# Side-chain replacements in a minibinder for a bacterial cupin

The target is a bacterial cupin domain-containing protein.

Target sequence: MTLPEHPTFTGRVSARALRVADGDSRLVAYEVTFAAEARTHWHTHPHGQLLLVTAGVARVQLEGAPVAELGPGDSLWIPPAARHWHGAAPAGPMTHIAMQEAAADGATVTWSEPVSDTTYHHDERSTPSKGSP

Starting minibinder, 76 residues: SALEIAANATDEPRLLGQDSNGYLYLVRRDGDDYIFERAEPLDEDDLSDYDPLIEVTFPDTITNTLERFLRFLQQQ

Predicted complex (target, then binder):
């Protein structure tokens, strides 16, 4: 077993597995709760990701687009290979179901750099110069 | 082995390892659920004192919970 070398989230996150990929299906689903302002790093999914918010308010950003907020009952499709992040808005915790398809080799995600406080709090259209380390 | 520790997890957290940045990786049971934690140590001299920043729960309601948990750990 190879342990990860660095975190893939900022802040406190708890998750509950709903489905883990196996020989019968590549469907992966987790119910994930973020503390206020907690969020993923930037990342991609080889076959995309569907998010469904069930509680609280999410902040989500696809690279090159403005930060968006989603409330309970809202869903968002994130296309394959799109760099993005998601997490809880400042007001409180957020829970969403994250659903994705594992690739044939088992890969579900490629993690990248953390999301800075500046990027997280930006409510205008994102520009590439602000998201690049 | 880390997989044997996880397969025999109890309600008492068991350390799987510590990465080069100091994060602790632990497993434990909560009833029939398996829980993975990634944590900061709160005391550099006492690794049993920690703050579990990330928790992932594998509940007994998913099919083959132990197998799923072990596969998850192999991918970390």
């Amino acid at each position: 077993m190879t342990l990860p070398e660095h975190p893939t989230f900022t802040g406190r996150v708890s998750a509950r597995a709903l489905r883990v990929a196996d020989g019968d299906s590549r469907l992966v689903a987790y119910e994930v709760t973020f503390a206020a302002e907690a969020r993923t790093h930037w990342h991609t999914h080889p076959h995309g990701q569907l998010l469904l918010v069930t509680a609280g308010v999410a902040r989500v950003q696809l690279e090159g687009a403005p930060v968006a907020e989603l409330g309970p009952g809202d869903s968002l499709w994130i296309p394959p290979a799109a760099r993005h992040w998601h997490g809880a808005a400042p007001a409180g915790p957020m829970t969403h179901i994250a659903m994705q398809e594992a690739a044939a080799d088992g890969a579900t995600v490629t993690w990248s750099e953390p999301v800075s406080d500046t990027t997280y709090h930006h409510d205008e259209r994102s520009t590439p110069s602000k998201g690049s380390p | 082995s880390a997989l044997e520790i996880a397969a025999n997890a109890t309600d008492e957290p068991r350390l799987l390892g510590q990465d080069s940045n100091g994060y602790l990786y632990l497993v434990r049971r909560d009833g029939d659920d398996y829980i993975f934690e990634r944590a900061e140590p709160l005391d550099e001299d006492d690794l049993s004192d920690y703050d579990p920043l990330i928790e992932v729960t594998f509940p007994d309601t998913i099919t083959n919970t132990l197998e799923r948990f072990l596969r998850f750990l192999q991918q970390q």

All structures and effects reported here come from computer predictions, not measurements.

## Trial 1: Gly17Val

The predicted outcome of Gly17Val for engagement of the target is a large loss. Gly17, in the binder's first strand, only grazes target Leu3, and the variant has no reliable bound arrangement. There may be no room here for a side chain. The parent sequence stays.

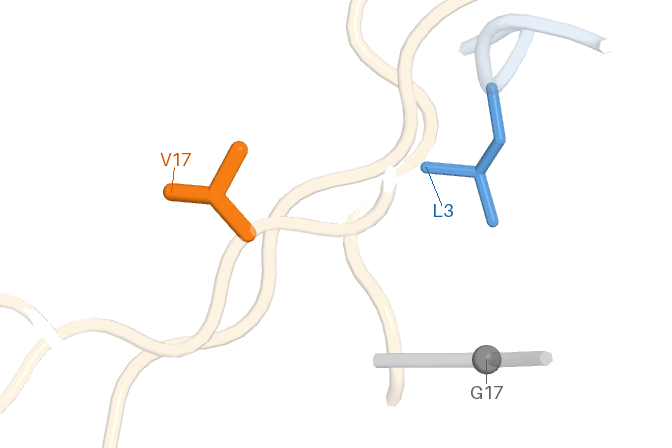
Gly17Val on the parent's pose near target Leu3, with the old residue gray, the new one orange and the target blue. Throughout, dashed lines are the polar contacts of just the one model drawn; the text goes by what most predictions agree on, which may be fewer bonds.

## Trial 2: Ile62Met

The expectation is that Ile62Met leaves binding about unchanged. In this binder loop, isoleucine rests on target Ala17 and Leu18, while methionine keeps only Ala17. Elsewhere, binder Arg71 gains target Val20 and binder Ile54 loses target Val13. These changes may cancel, and Ile62 stays.

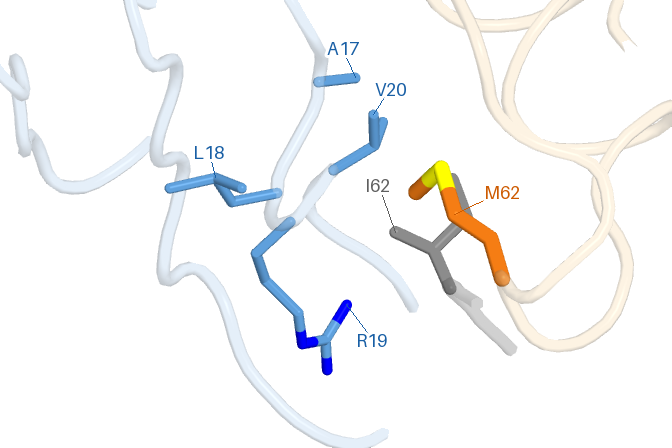
Ile62Met beside target Ala17, Leu18, Arg19 and Val20.

## Trial 3: Glu55Asp

Introducing Glu55Asp into the binder sharply lowers its predicted affinity. Glu55 lies in the fourth strand, pairing backbone to backbone with target Val13 and Ala15, and the variant cannot be placed with confidence. Aspartate keeps the charge but suits strands less well, which may disrupt that pairing. Glu55 stays.

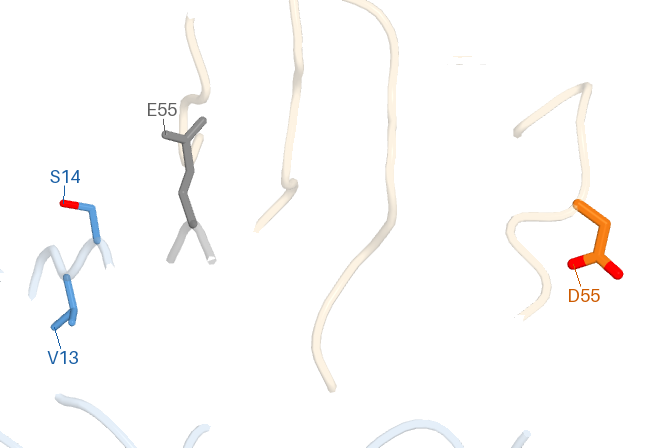
Glu55Asp on the parent's pose, beside target Val13 and Ser14.

## Trial 4: Gly17Phe

The modelled outcome of Gly17Phe is a large loss of binding. Glycine's faint touch on target Leu3 again gives way to an uncertain complex. With both a branched and an aromatic side chain faring badly, crowding is a plausible cause. Gly17 stays.

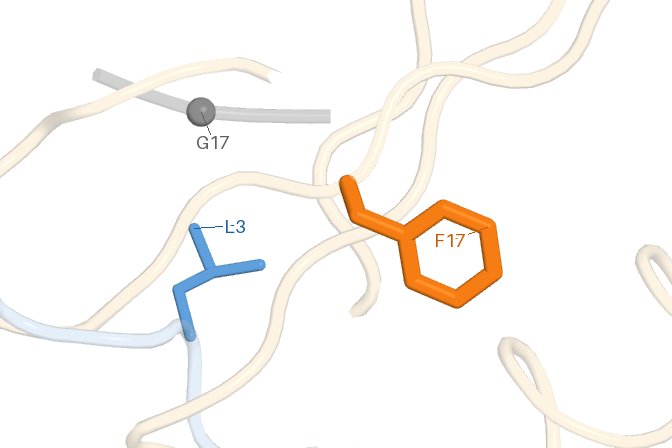
Gly17Phe on the parent's pose, near target Leu3.

## Trial 5: Ala2Leu + Asn21Ser + Arg38Lys + Asp51Glu

Together, Ala2Leu + Asn21Ser + Arg38Lys + Asp51Glu are expected to weaken binding. Leu2, in the binder's first helix, sits more firmly on target Met1, and Glu51 preserves the salt bridge to target Arg12. However, the shorter Ser21 loses a loop hydrogen bond to the backbone of target Glu5. Lys38 trades packing on target Pro7 for a hydrogen bond to the His6 backbone, and binder Ile54 loses target Val13. No single replacement can be blamed, and none is kept.

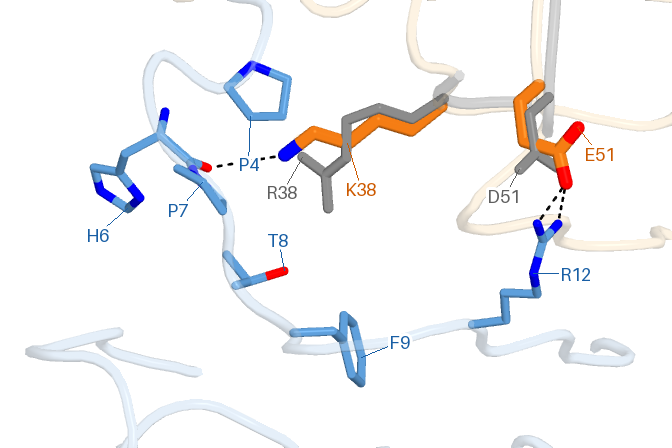
Arg38Lys and Asp51Glu with target Pro4, His6, Pro7 and Arg12.

## Trial 6: Leu53Asp + Ile62Leu + Arg68Asn + Gln74Ser

Introducing Leu53Asp + Ile62Leu + Arg68Asn + Gln74Ser greatly lowers predicted affinity, leaving no dependable model of the complex. In the parent sequence, Leu53 pairs with target Val13 and leans on Arg12, while Ile62 covers target Ala17 and Leu18. In the second helix, Arg68 forms a salt bridge with target Asp22, and Gln74 brushes target Met1. Aspartate in the pairing strand is one suspect, though it is not tested alone. The set is dropped.

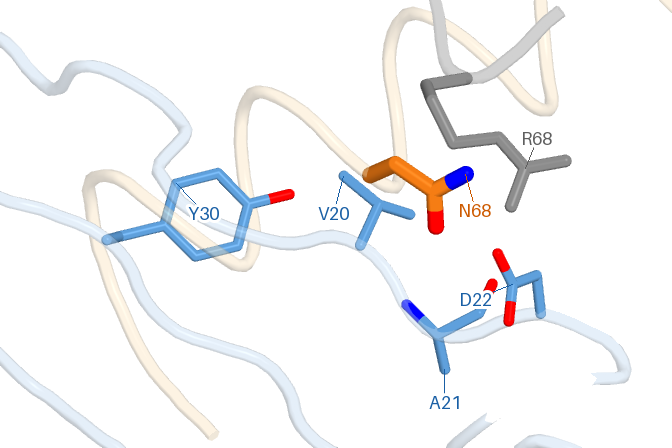
Arg68Asn on the parent's pose, near target Val20, Ala21, Asp22 and Tyr30.

## Trial 7: Asn21Trp + Arg38Ile + Ile54Lys + Phe58Tyr

The predicted outcome of Asn21Trp + Arg38Ile + Ile54Lys + Phe58Tyr is a large loss, with no trustworthy binding geometry. The original Asn21 and Arg38 meet target Glu5 and Pro7, respectively. Ile54 covers target Phe9 and Val13, and Phe58 covers target Ala17 and Val20. Putting a charge and a hydroxyl against these nonpolar surfaces could be costly, but the effects cannot be separated. The parent sequence stays.

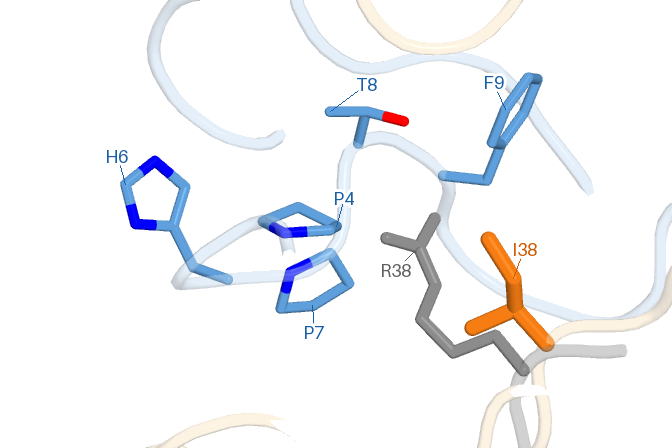
Arg38Ile on the parent's pose, near target Pro4, His6, Pro7 and Phe9.

## Trial 8: Leu73Val

The expectation is that Leu73Val strengthens binding. Leu73, in the binder's second helix, lies against target Met1, whereas valine makes no lasting target contact. Binder Tyr23 loses target Pro7, and binder Arg68 is no longer close to the like-charged target Arg19. Relief of that repulsion may help, but the contacts do not clearly explain the gain. This variant becomes the parent sequence.

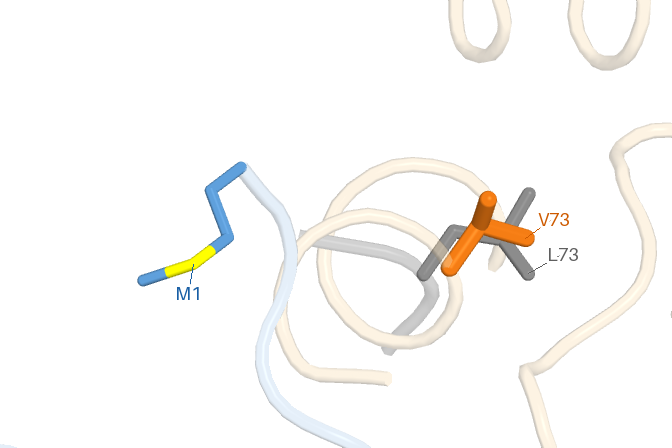
Leu73Val near target Met1.

## Trial 9: Ile54Ser

Introducing Ile54Ser sharply lowers the binder's predicted affinity. Ile54, in the pairing strand, presses against target Phe9, and the serine variant finds no convincing placement. A small polar side chain probably cannot cover that aromatic ring as isoleucine does. Ile54 stays.

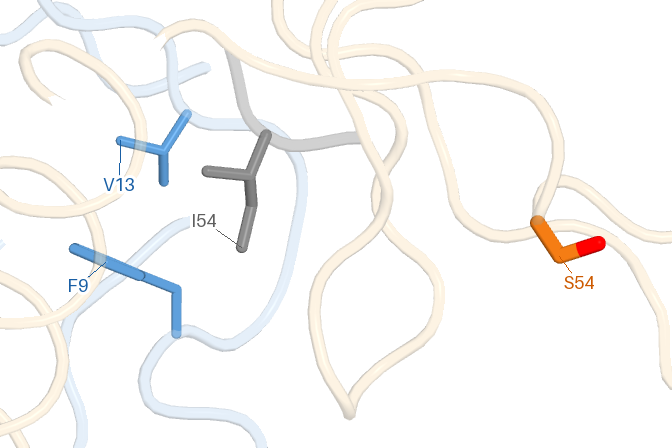
Ile54Ser on the parent's pose, beside target Phe9 and Val13.

## Trial 10: Gln74Asn

The computed outcome of Gln74Asn for target engagement is an improvement. Gln74 has no persistent contact in the parent sequence, but Asn74 rests on target Pro4. Along the same helix, Leu66 and Leu70 now meet target Met1, and the Phe72 backbone hydrogen-bonds to target Thr8. The shorter amide seems to let the helix settle differently against the target's N-terminal segment. Asn74 is carried forward.

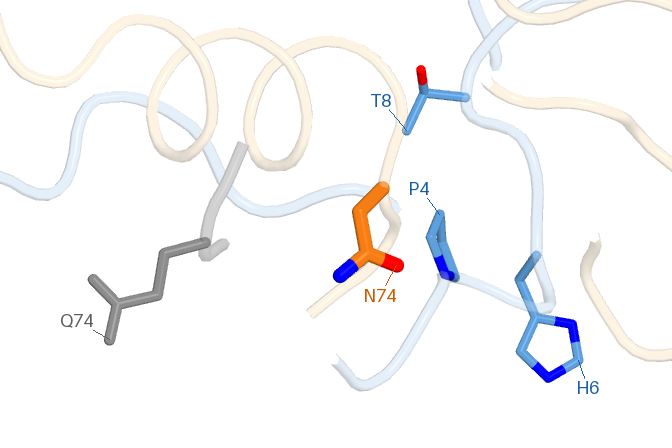
Gln74Asn, with the old binder laid onto the new pose, near target Pro4, His6 and Thr8.

## Trial 11: Leu3Glu

Leu3Glu is expected to weaken binding greatly. Binder Leu3, in the first helix, has no regular target contact, yet the variant's bound position is uncertain. The contacts offer no explanation, though a charge here might disturb the binder's own fold. Leucine stays.

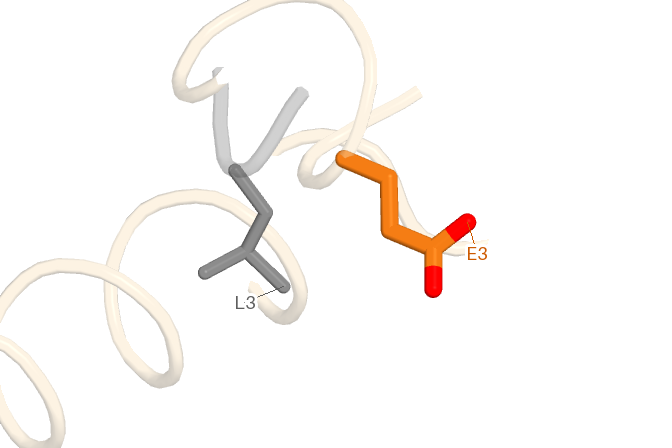
Binder Leu3Glu on the parent's pose, with no target residue close enough to draw.

## Trial 12: Pro52Val + Leu53Val + Arg68Asn + Val73Leu

Introducing Pro52Val + Leu53Val + Arg68Asn + Val73Leu raises predicted affinity. Both new valines preserve backbone hydrogen bonds, Val52 to target Arg12 and Val53 to target Val13, and valine's preference for strands may steady the pairing. Asn68 still touches target Val20, while the hydrogen bond from this position moves from target Ala21 to Tyr30. The restored Leu73 keeps a backbone bond to target Thr8 and adds packing on Pro4.

Elsewhere, binder Val56 gains target Tyr30 and Gln76 gains target Phe9, while Arg38, Ile54 and Phe72 lose their respective contacts with target Pro7, Val13 and Thr8. Credit belongs to the set, and all of it enters the parent sequence. Context may matter, since Asn68 was also part of a losing set and removing Leu73 was earlier predicted to help.

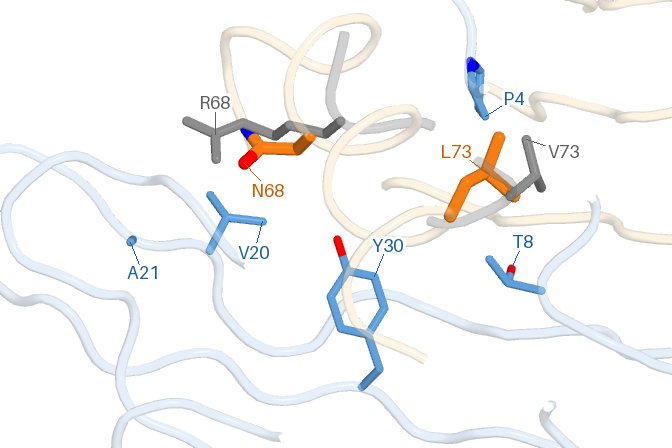
Val73Leu and Arg68Asn with target Pro4, Thr8, Val20, Ala21 and Tyr30.

## Trial 13: Glu44Pro

The predicted outcome of Glu44Pro is essentially no change in binding. Neither residue in this binder loop holds onto the target, and the contact with target Met1 merely passes from binder Ala2 to binder Leu3. The loop appears to tolerate proline without benefit, so Glu44 stays.

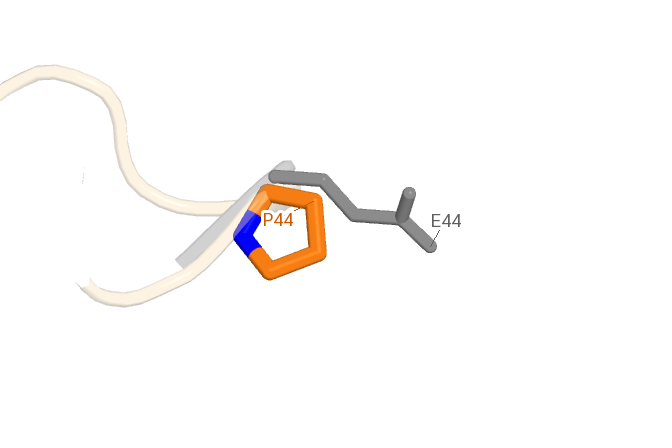
Glu44Pro, with no target residue close enough to draw.

## Trial 14: Asp51Glu + Val52Ile + Val53Glu + Asn68Lys

The expectation is that Asp51Glu + Val52Ile + Val53Glu + Asn68Lys weakens binding greatly. Glu51 loses the salt bridge to target Arg12, and Ile52 packs against that arginine instead of hydrogen-bonding to it. Lys68 keeps target Val20 but loses the bond to Tyr30, a ring that binder Phe58 also leaves. Glu53 retains strand pairing and adds contacts with target Pro7 and Phe9, but a charge beside these nonpolar rings may be unfavorable. The cause is not isolated, and the set is dropped.

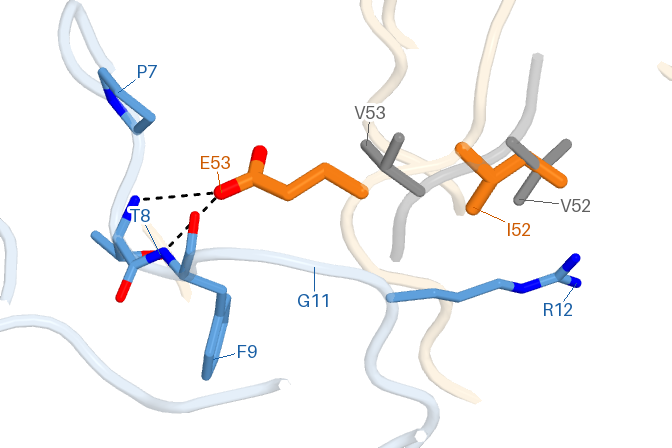
Val53Glu and Val52Ile near target Pro7, Phe9, Gly11 and Arg12.

## Trial 15: Thr57Ala

Introducing Thr57Ala keeps predicted affinity about level. Like threonine, alanine pairs with the backbone of target Ala15 and Ala17 and touches Arg16, which binder Pro59 now also meets. This strand position seems to work mainly through its backbone. Thr57 stays.

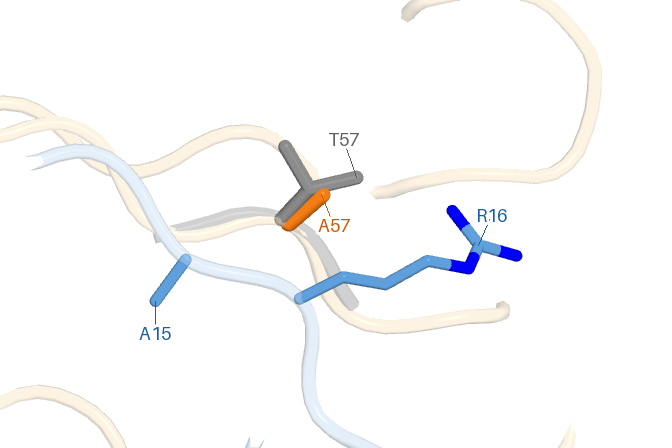
Thr57Ala beside target Ala15 and Arg16.

## Trial 16: Phe36Tyr

The modelled outcome of Phe36Tyr is a large loss of binding. Phe36, in the binder's third strand, makes no sustained target contact, yet the variant has no well-defined complex. The interface does not explain this, but the added hydroxyl might upset packing within the binder. Phe36 stays.

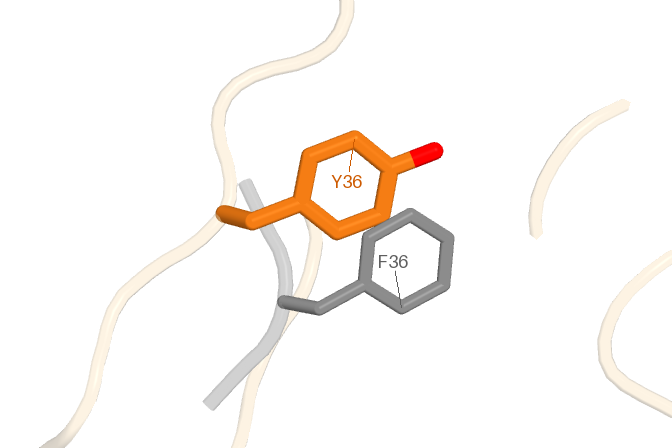
Phe36Tyr on the parent's pose, with no target residue close enough to draw.

## Trial 17: Arg38Lys

Arg38Lys is expected to leave binding much as it is. Arg38, in the third strand, now only skims target Pro4, His6, Pro7 and Thr8, and lysine skims just Pro7. Binder Tyr23 loses target Pro7 and Asn68 loses its bond to target Tyr30, at no evident cost. Either basic side chain seems adequate here, and Arg38 stays.

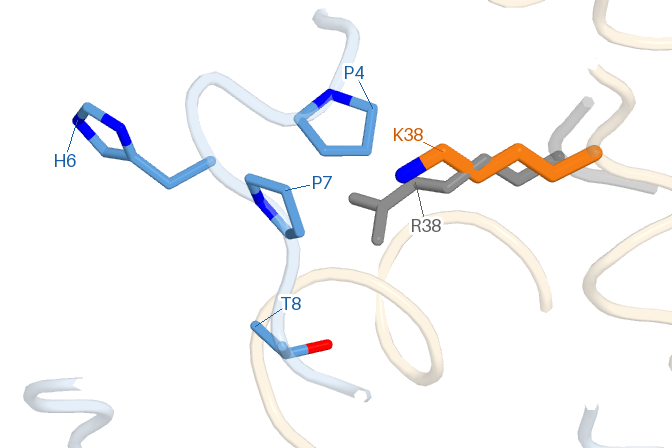
Arg38Lys near target Pro4, His6, Pro7 and Thr8.

## Trial 18: Pro41Leu + Val53Ile + Arg71Asp + Gln75Asn

Introducing Pro41Leu + Val53Ile + Arg71Asp + Gln75Asn keeps predicted affinity about the same. Position 41 stays off the interface, and Ile53 preserves strand pairing while adding contact with target Arg12. In the second helix, Asp71 gives up a faint touch on target Gly106, while Asn75 turns glancing contacts into hydrogen bonds with target Gln100 and Val109. Binder Gln76 loses target Phe9. Gains and losses may balance, and the parent sequence stays.

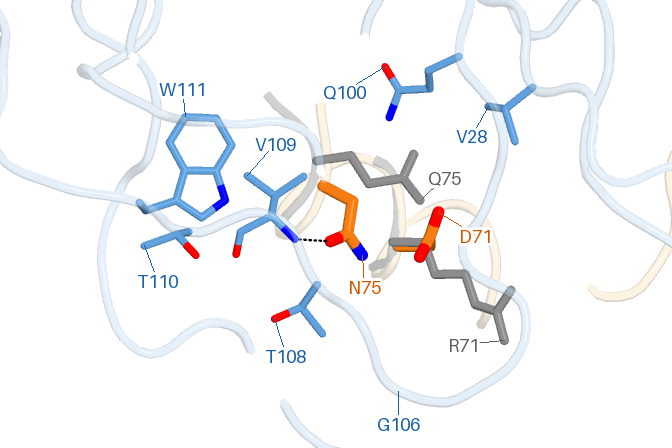
Gln75Asn and Arg71Asp near target Gln100, Gly106, Thr108 and Val109.

## The best design

The best design comes from trial 12 and is predicted to bind far better than the start, with a confidently modelled interface. Its net replacements are Pro52Val + Leu53Val + Arg68Asn + Gln74Asn, with position 73 back to leucine.

Final sequence: SALEIAANATDEPRLLGQDSNGYLYLVRRDGDDYIFERAEPLDEDDLSDYDVVIEVTFPDTITNTLENFLRFLNQQ

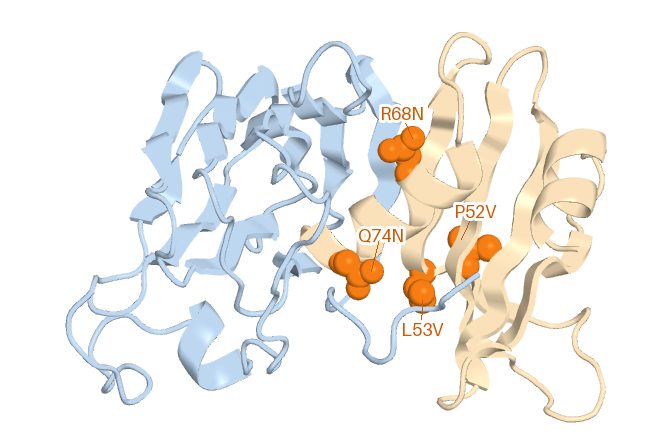
The final complex, with the target pale blue, the binder pale orange and side chains that differ from the start as orange spheres.

## What this target wants from a binder

The predictions favor a binder strand, positions 52 to 57, that hydrogen-bonds along target Arg12 to Ala17. Strand-friendly side chains suit it: valine at 52 and 53, and glutamate rather than aspartate at 55. Position 57 accepts threonine or alanine. Binder Asp51 and Asp33 supply negative partners for target Arg12 and Arg16.

They also favor nonpolar cover beside that strand. Binder Ile54 meets target Phe9, while Val56, Phe58, Ile62 and Phe72 share target Phe9, Ala15, Ala17, Val20 and Tyr30. The target's N-terminal segment, Met1 to Pro7, lies against binder Tyr23, Tyr25, Leu66, Leu70 and Leu73, with Asn21 bonding to its backbone. In the second helix, asparagine is favored at 74 and, as part of a set, at 68.

The predictions argue against bulk at binder Gly17, a small polar residue at 54, and added polarity at Leu3 or Phe36, even though those last two make no steady target contact. Acidic residues at 51 other than aspartate, and either acid at 53, appear only in losing combinations, so they deserve caution without being individually to blame.